User: What chemical problem does a binder face at this site on the cupin domain-containing protein from Sphaerobacter thermophilus?

Advisor: The site mixes strands and loops, with aromatic and aliphatic side chains lying among charges and exposed backbone. A binder has to cover the greasy parts while satisfying the polar groups it takes away from water. All structures and outcomes here are computed predictions, with no binding measurements behind them.

User: The target sequence is: MTEFLLTPSGERRLQVIESHIEPGGGSGDGLYSLPADAEFVHVIAGRLDIEVEGNHYHLTAGDSLTFPARSPHCWRNPSADEVTHVIWVLAPSPW

The starting 90-residue minibinder, our first parent, is: MEEIELDLEVEVKSKKGIPVTVRAKSAERLSSGTVEAEFEVEKPSGRKNTMYKFIPPAETDDMEEAVARELEKIKNGELSGGMDWVIDFQ

This is the structural model for those sequences.
């Protein structure tokens, strides 16, 4: 997985992350949360499966999802052979 | 609900080779039986970033053992997503 923090050093109001997720890649085993209010993801290319609070979402290119960052969640690229390209936003910055 | 304070830690390296300390600070067993564990990542600068992991109930576990196993996974690089961000950014 290749990821870039797109917001400048010192920004506290939001963080923006660009991710390229290999086939079968994801957040790893188990659920996690971050100490922020909102988490947003937009799929630029490929597919992304997300579980949030037990609800399952299957996103494809052009889709978006906004959810509380503090809710337990996980995600993965369900493709066997294509990279998924996404943008994440966290507001406010959890770090 | 049972909540405990913890003082468990491992040292890992970011993708850029920077050593960081991942510390388990507390654990709470939720009504579902899931353990919510608080992790703090401390950078060499002294900056501390927090995230939470949710560990499904173990057959015979106390909470400290469950969190210790989670830390061992982190030490062995069995993470991506949120923990990777906390370790690698800033």
């Amino acid at each position: 997985m290749t990821e870039f923090l797109l917001t400048p050093s010192g920004e506290r109001r939001l963080q923006v992350i660009e991710s390229h997720i290999e086939p079968g890649g994801g957040s790893g085993d188990g659920l996690y949360s971050l100490p922020a209010d909102a988490e947003f993801v937009h799929v630029i290319a490929g597919r992304l499966d997300i579980e949030v609070e037990g609800n399952h979402y299957h996103l494809t290119a052009g889709d978006s999802l906004t959810f509380p960052a503090r809710s337990p969640h996980c995600w993965r690229n369900p493709s066997a052979d294509e990279v998924t390209h996404v943008i994440w936003v966290l507001a406010p910055s959890p770090w | 609900m049972e909540e405990i304070e913890l003082d468990l830690e491992v040292e890992v390296k970011s993708k850029k080779g920077i050593p960081v300390t991942v510390r388990a600070k507390s654990a709470e067993r939720l009504s579902s039986g899931t353990v919510e564990a608080e992790f703090e990542v401390e950078k060499p600068s002294g900056r501390k970033n927090t995230m939470y992991k949710f560990i499904p109930p173990a057959e015979t576990d106390d909470m400290e053992e469950a969190v210790a196993r989670e830390l061992e996974k982190i030490k062995n690089g069995e993470l991506s997503g949120g923990m990777d961000w906390v370790i690698d950014f800033q």

What does K15L+G82S do to the binder?

Advisor: This mutant ranks far worse. In the parent, the binder's loop residue Lys15 hydrogen-bonds to the backbone of target Met1, and helical Gly82 grazes target Tyr32. Leucine cannot make that side-chain bond, and serine adds bulk, but the mutant has no reliable pose and neither edit can be singled out.

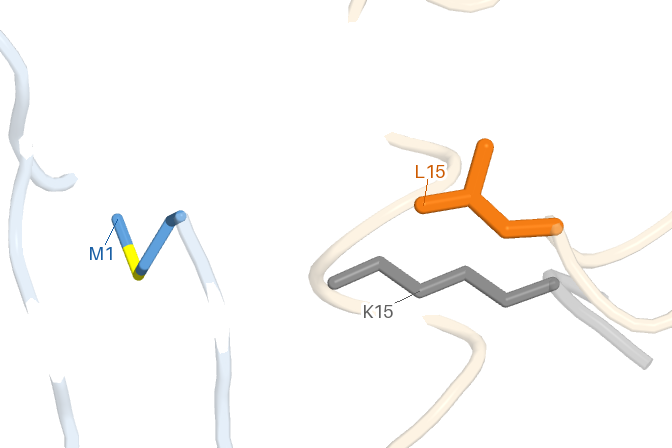
K15L near target Met1, with the mutant overlaid on the parent's pose, the old side chain gray, the new one orange and target residues blue. The close-ups each come from a single predicted structure, whose polar contacts are dashed; the description keeps to bonds found in a majority of the models.

User: What about Y52P, in the binder's fifth strand?

Advisor: Predicted affinity is lower. Like Tyr52, the proline pairs with the backbone of target Ser33, and it also rests against that residue. However, binder Phe54 loses its Ser33 contact. Proline restricts the backbone and lacks an amide hydrogen, so it may suit this strand poorly.

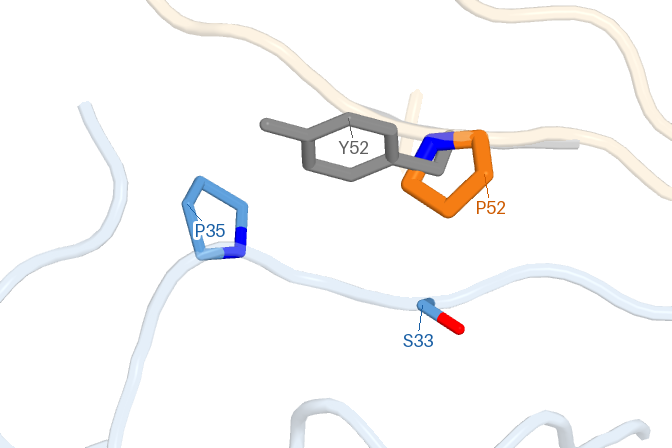
Y52P with target Ser33 and Pro35.

User: And K53S, next door?

Advisor: The calculation strongly disfavors it and finds no dependable pose. Lys53 only brushes target Asp29, Leu31 and Tyr32, so its contacts do not explain so large an effect. The parent stays.

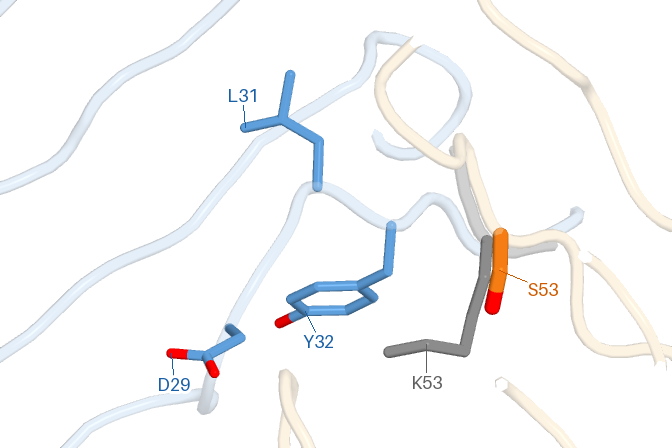
K53S overlaid on the parent's pose, near target Asp29, Leu31 and Tyr32.

User: How does F89Y fare, in the binder's second helix?

Advisor: Predicted affinity is essentially unchanged. Phe89 lies against target Glu3, Phe4, Leu5, Ile17 and Trp95. Tyrosine keeps Leu5 and Trp95 and hydrogen-bonds to target Gln15, while binder Trp85 loses its bond to Glu3 and its contact with Trp88. Gains and losses appear to cancel, and the parent keeps phenylalanine.

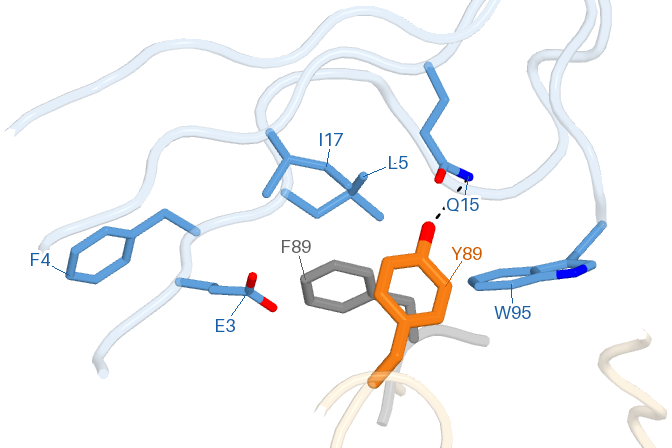
F89Y among target Glu3, Phe4, Leu5, Gln15, Ile17 and Trp95.

User: Back on the strand, what does M51N do?

Advisor: The modelled interface deteriorates sharply. Met51 rests on target Tyr32, whereas asparagine merely skims Tyr32, Ser33 and Leu34. A short polar amide probably cannot cover the aromatic ring as methionine's flexible, nonpolar chain does.

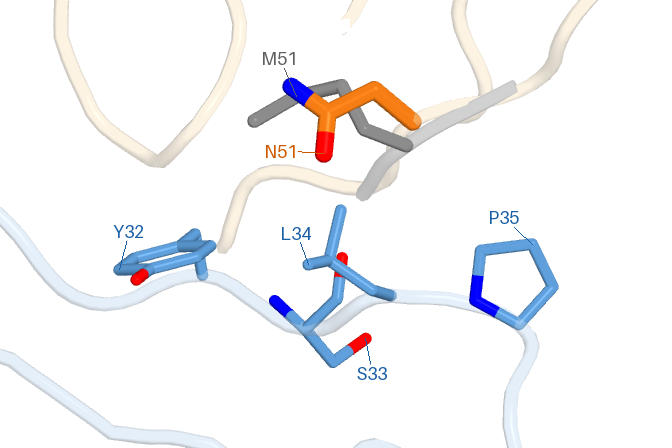
M51N with target Tyr32, Ser33, Leu34 and Pro35.

User: And V86R, on the helix?

Advisor: It is expected to be a weaker binder. Val86 touches target Trp95. Arginine retains that contact, reaches Leu90 and hydrogen-bonds to Gln15, but binder Trp85 loses its bond to Glu3, and Lys15 its bond to Met1. Fitting a long, charged side chain here may unsettle the rest of the interface.

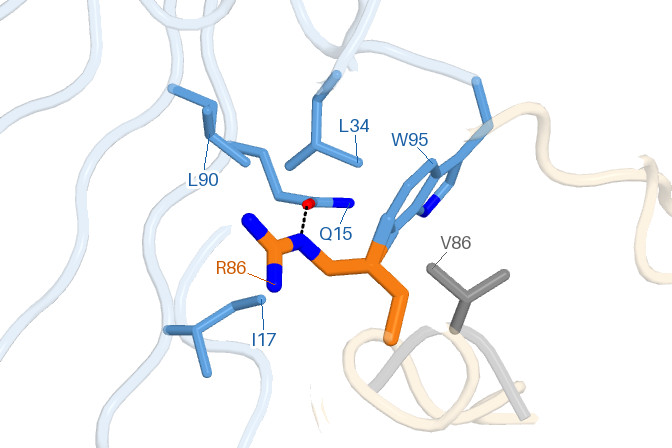
V86R with target Gln15, Ile17, Leu34, Leu90 and Trp95, the parent overlaid on the mutant's pose.

User: What happens with K15I+S80E, both in binder loops?

Advisor: The mutant ranks far below the parent. Isoleucine cannot reproduce the bond from Lys15 to target Met1. Ser80 hydrogen-bonds to the backbone of target Gly26 and Gly28, which a larger, charged glutamate may be unable to do. No trustworthy pose emerges, and the two effects cannot be separated.

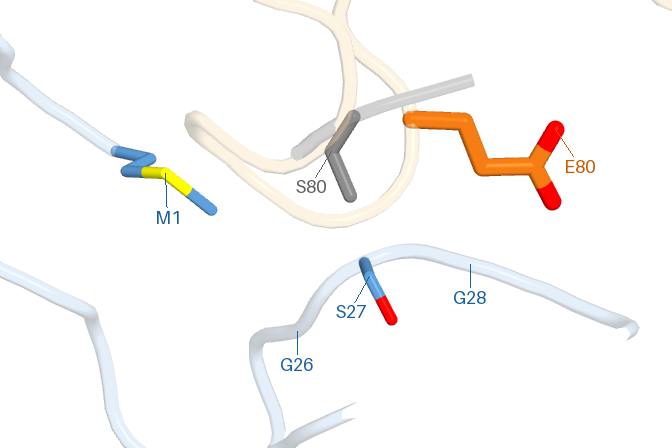
S80E overlaid on the parent's pose, near target Met1, Gly26, Ser27 and Gly28.

User: What about Q90S, at the binder's C-terminus?

Advisor: Predicted affinity is higher. Gln90 hardly reaches target Trp95, whereas serine settles against it, perhaps because a shorter side chain fits closer to the ring. Binder Gly81 also gains a backbone hydrogen bond with target Ser27, while Ser80 loses its bond to Gly26. This mutant becomes the parent.

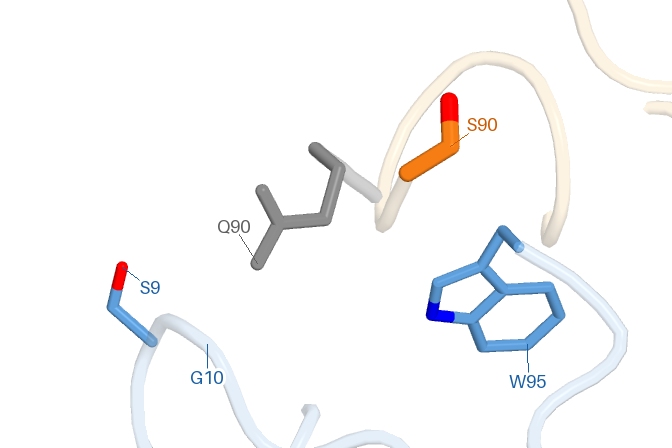
Q90S with target Ser9, Gly10 and Trp95.

User: On that parent, what does R47H do in the strand?

Advisor: It is strongly disfavored by the calculation. Arg47 hydrogen-bonds to the backbone of target Trp95, despite lying near the like-charged Arg12. Histidine makes no lasting contact, probably for lack of reach, and binder Met51 comes away from target Tyr32.

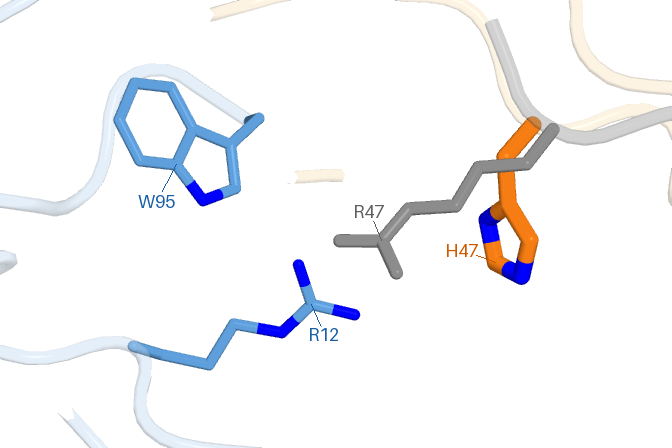
R47H with target Arg12 and Trp95.

User: And D84R, on the helix?

Advisor: This one ranks worse. Asp84 sits near target Glu3, another negative charge. Arginine replaces that pairing with a salt bridge and also touches target Met1. Both look helpful, so the contacts do not account for the outcome.

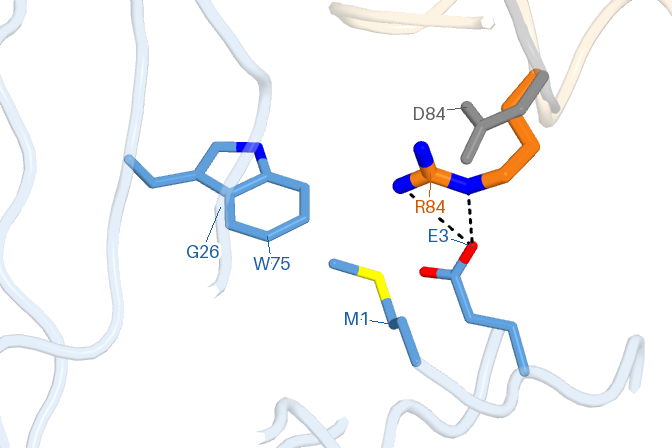
D84R with target Met1, Glu3, Gly26 and Trp75.

User: How does R47K compare with the parent?

Advisor: Predicted affinity is lower, though the drop is smaller than with histidine. Lysine keeps the bond to the target Trp95 backbone and remains near Arg12, while binder Phe54 loses contact with Ser33. A long hydrogen-bond donor seems to matter, and arginine's broad guanidinium group may offer better geometry.

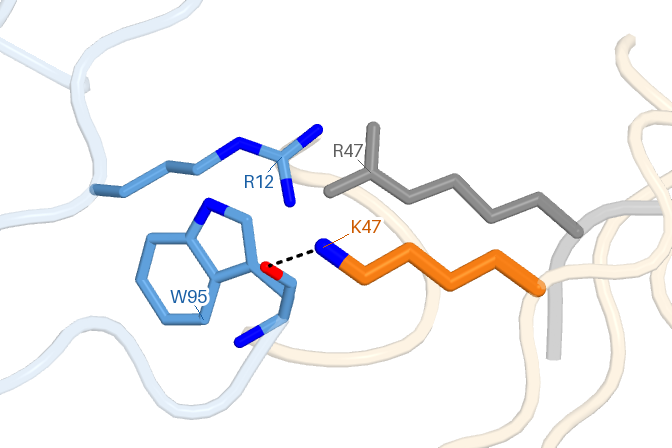
R47K with target Arg12 and Trp95.

User: What about G81A+F89Q, both in the helix?

Advisor: The mutant is expected to be a much weaker binder. Ala81 preserves glycine's backbone bond with target Ser27. Gln89 hydrogen-bonds to Glu3 and still touches Trp95, but gives up phenylalanine's contacts with Phe4, Leu5 and Ile17, and binder Ser90 leaves Trp95. Lost nonpolar contact is the likelier cause, although the edits are not separated.

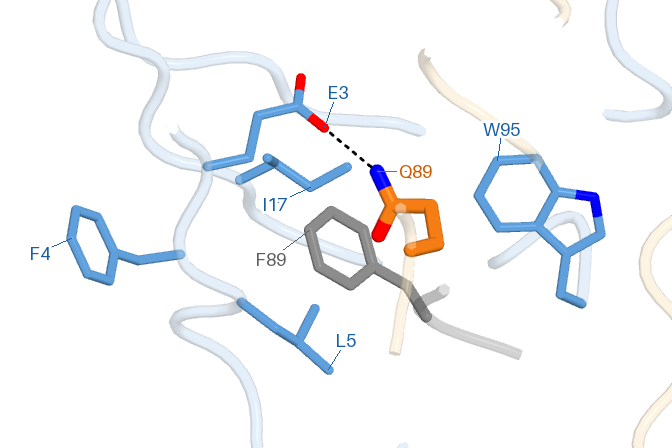
F89Q among target Glu3, Phe4, Leu5, Ile17 and Trp95.

User: And N49F, in the strand?

Advisor: The modelled interface deteriorates. Both asparagine and phenylalanine lie against target Trp95, so the ring gains no new partner, and binder Met51 loses target Tyr32. The added bulk may shift the strand.

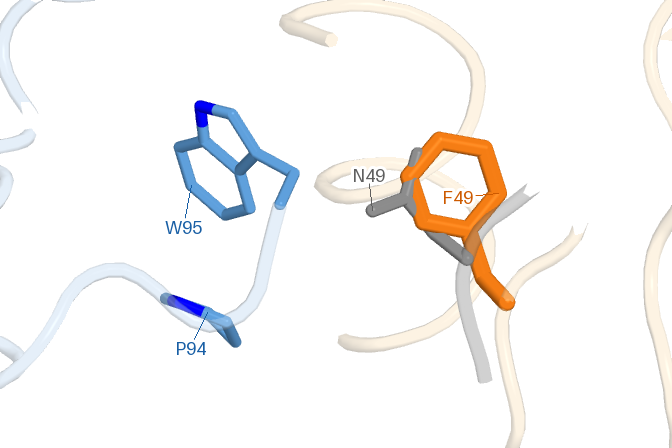
N49F with target Pro94 and Trp95.

User: Farther along the strand, what does F54E do?

Advisor: Predicted affinity is much lower. Phe54 pairs with the backbone of target Leu31 and spreads its ring over Leu31, Tyr32, Ser33 and Pro72. Glutamate keeps the backbone bond but lies only against Gly30 and Leu31, and binder Met51 and Phe89 lose contacts too. A carboxylate seems a poor cover for this largely nonpolar patch.

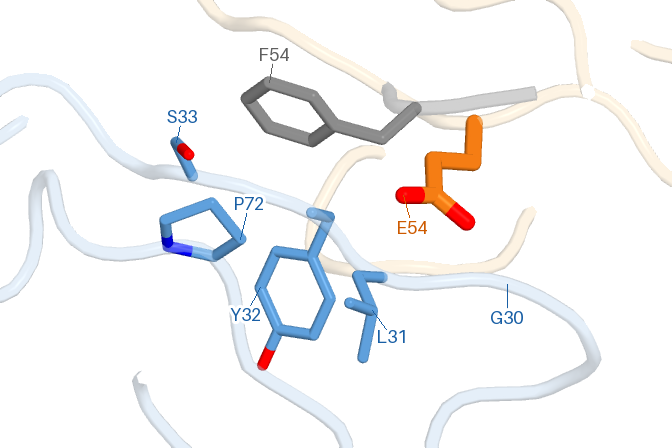
F54E with target Gly30, Leu31, Tyr32, Ser33 and Pro72.

User: What about G81H?

Advisor: It ranks far worse. Histidine retains the backbone bond with target Ser27, adds contacts with Met1, Glu3, Ser27 and Trp75, and hydrogen-bonds to Glu3. Those gains do not explain the result, though crowding or burial of a polar ring might.

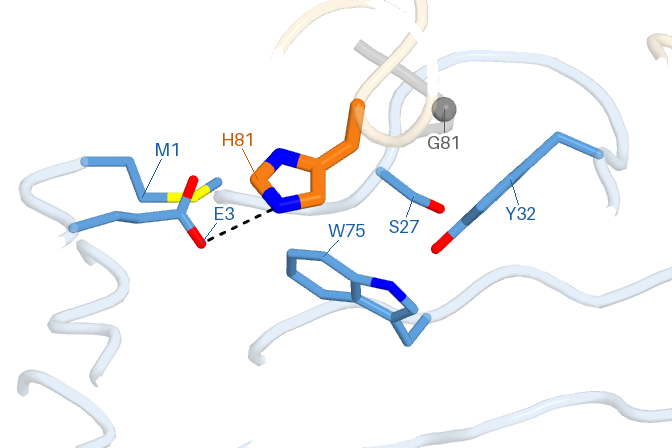
G81H with target Met1, Glu3, Ser27, Tyr32 and Trp75.

User: How does Y52N+F89L fare?

Advisor: The calculation disfavors the pair. Asn52 keeps the backbone bond with target Ser33. Leu89 still meets Glu3, Ile17 and Trp95, but misses Phe4 and Leu5, which phenylalanine reaches. Binder Trp85 also loses target Leu90, and Ser90 loses Trp95. Leucine may underfill the space, but the edit at 52 could contribute as well.

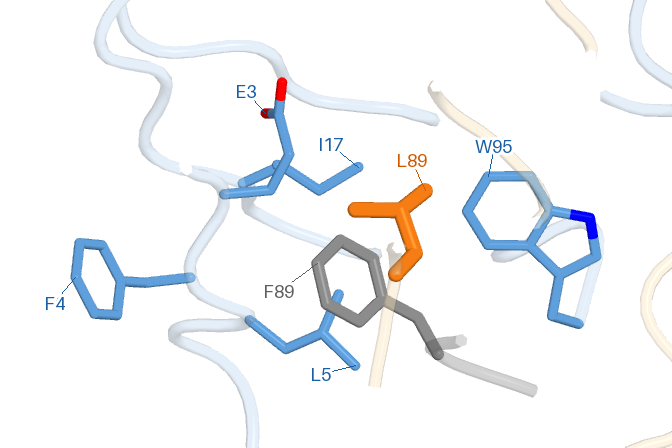
F89L among target Glu3, Phe4, Leu5, Ile17 and Trp95.

User: And F54Y+G81A?

Advisor: The modelled interface improves. Tyr54 keeps all of phenylalanine's contacts and adds a hydrogen bond to target Ser33. Ala81 keeps the backbone bond with Ser27 and now nestles against Ser27 and Trp75, where its methyl group seems to fit better than histidine's ring. Neither edit appears alone, so the credit cannot be divided. Both are carried forward.

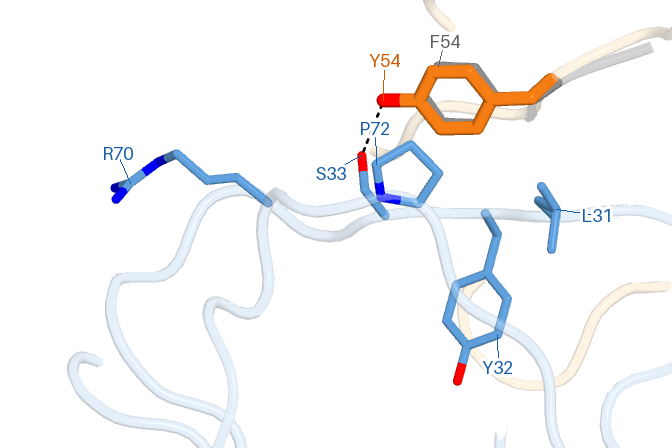
F54Y with target Leu31, Tyr32, Ser33, Arg70 and Pro72.

User: Which design is best overall?

Advisor: That last mutant, which carries F54Y+G81A+Q90S relative to the start. It ranks far better than the starting design, and its interface is predicted with confidence.

Its sequence is: MEEIELDLEVEVKSKKGIPVTVRAKSAERLSSGTVEAEFEVEKPSGRKNTMYKYIPPAETDDMEEAVARELEKIKNGELSAGMDWVIDFS

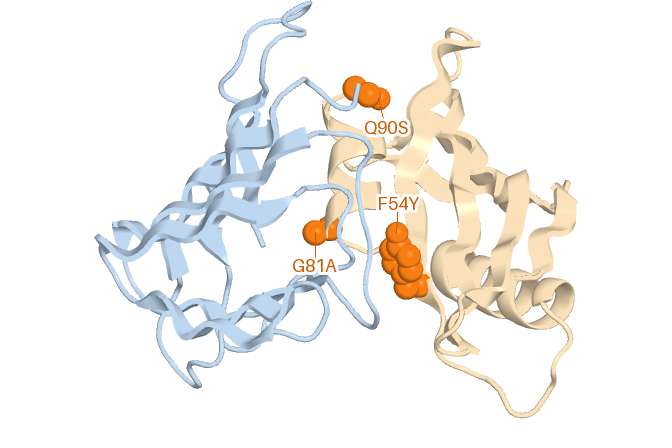
The final complex, with the target pale blue, the binder pale orange and side chains that differ from the start as orange spheres.

User: What does this target want from a binder?

Advisor: The predictions favor a strand and a helix working together. The binder's strand pairs with the backbone of target Leu31 and Ser33 through positions 54 and 52. It does best with an aromatic ring at 54, methionine at 51 against target Tyr32, and arginine at 47 reaching the Trp95 backbone.

On the helix, Trp85 and an aromatic residue at 89 cover the target's nonpolar surface around Ile17 and Trp95. Trp85 is never varied, so its importance is inferred from its contacts. The calculation prefers a small residue at 81, and compact ones at 49, 86 and 90 around target Trp95.

It disfavors proline at 52, serine in place of Lys53, asparagine at 51, glutamate at 54, and added bulk at 49, 81 or 86. A new salt bridge or hydrogen bond, as at 84 and 81, does not by itself promise higher predicted affinity.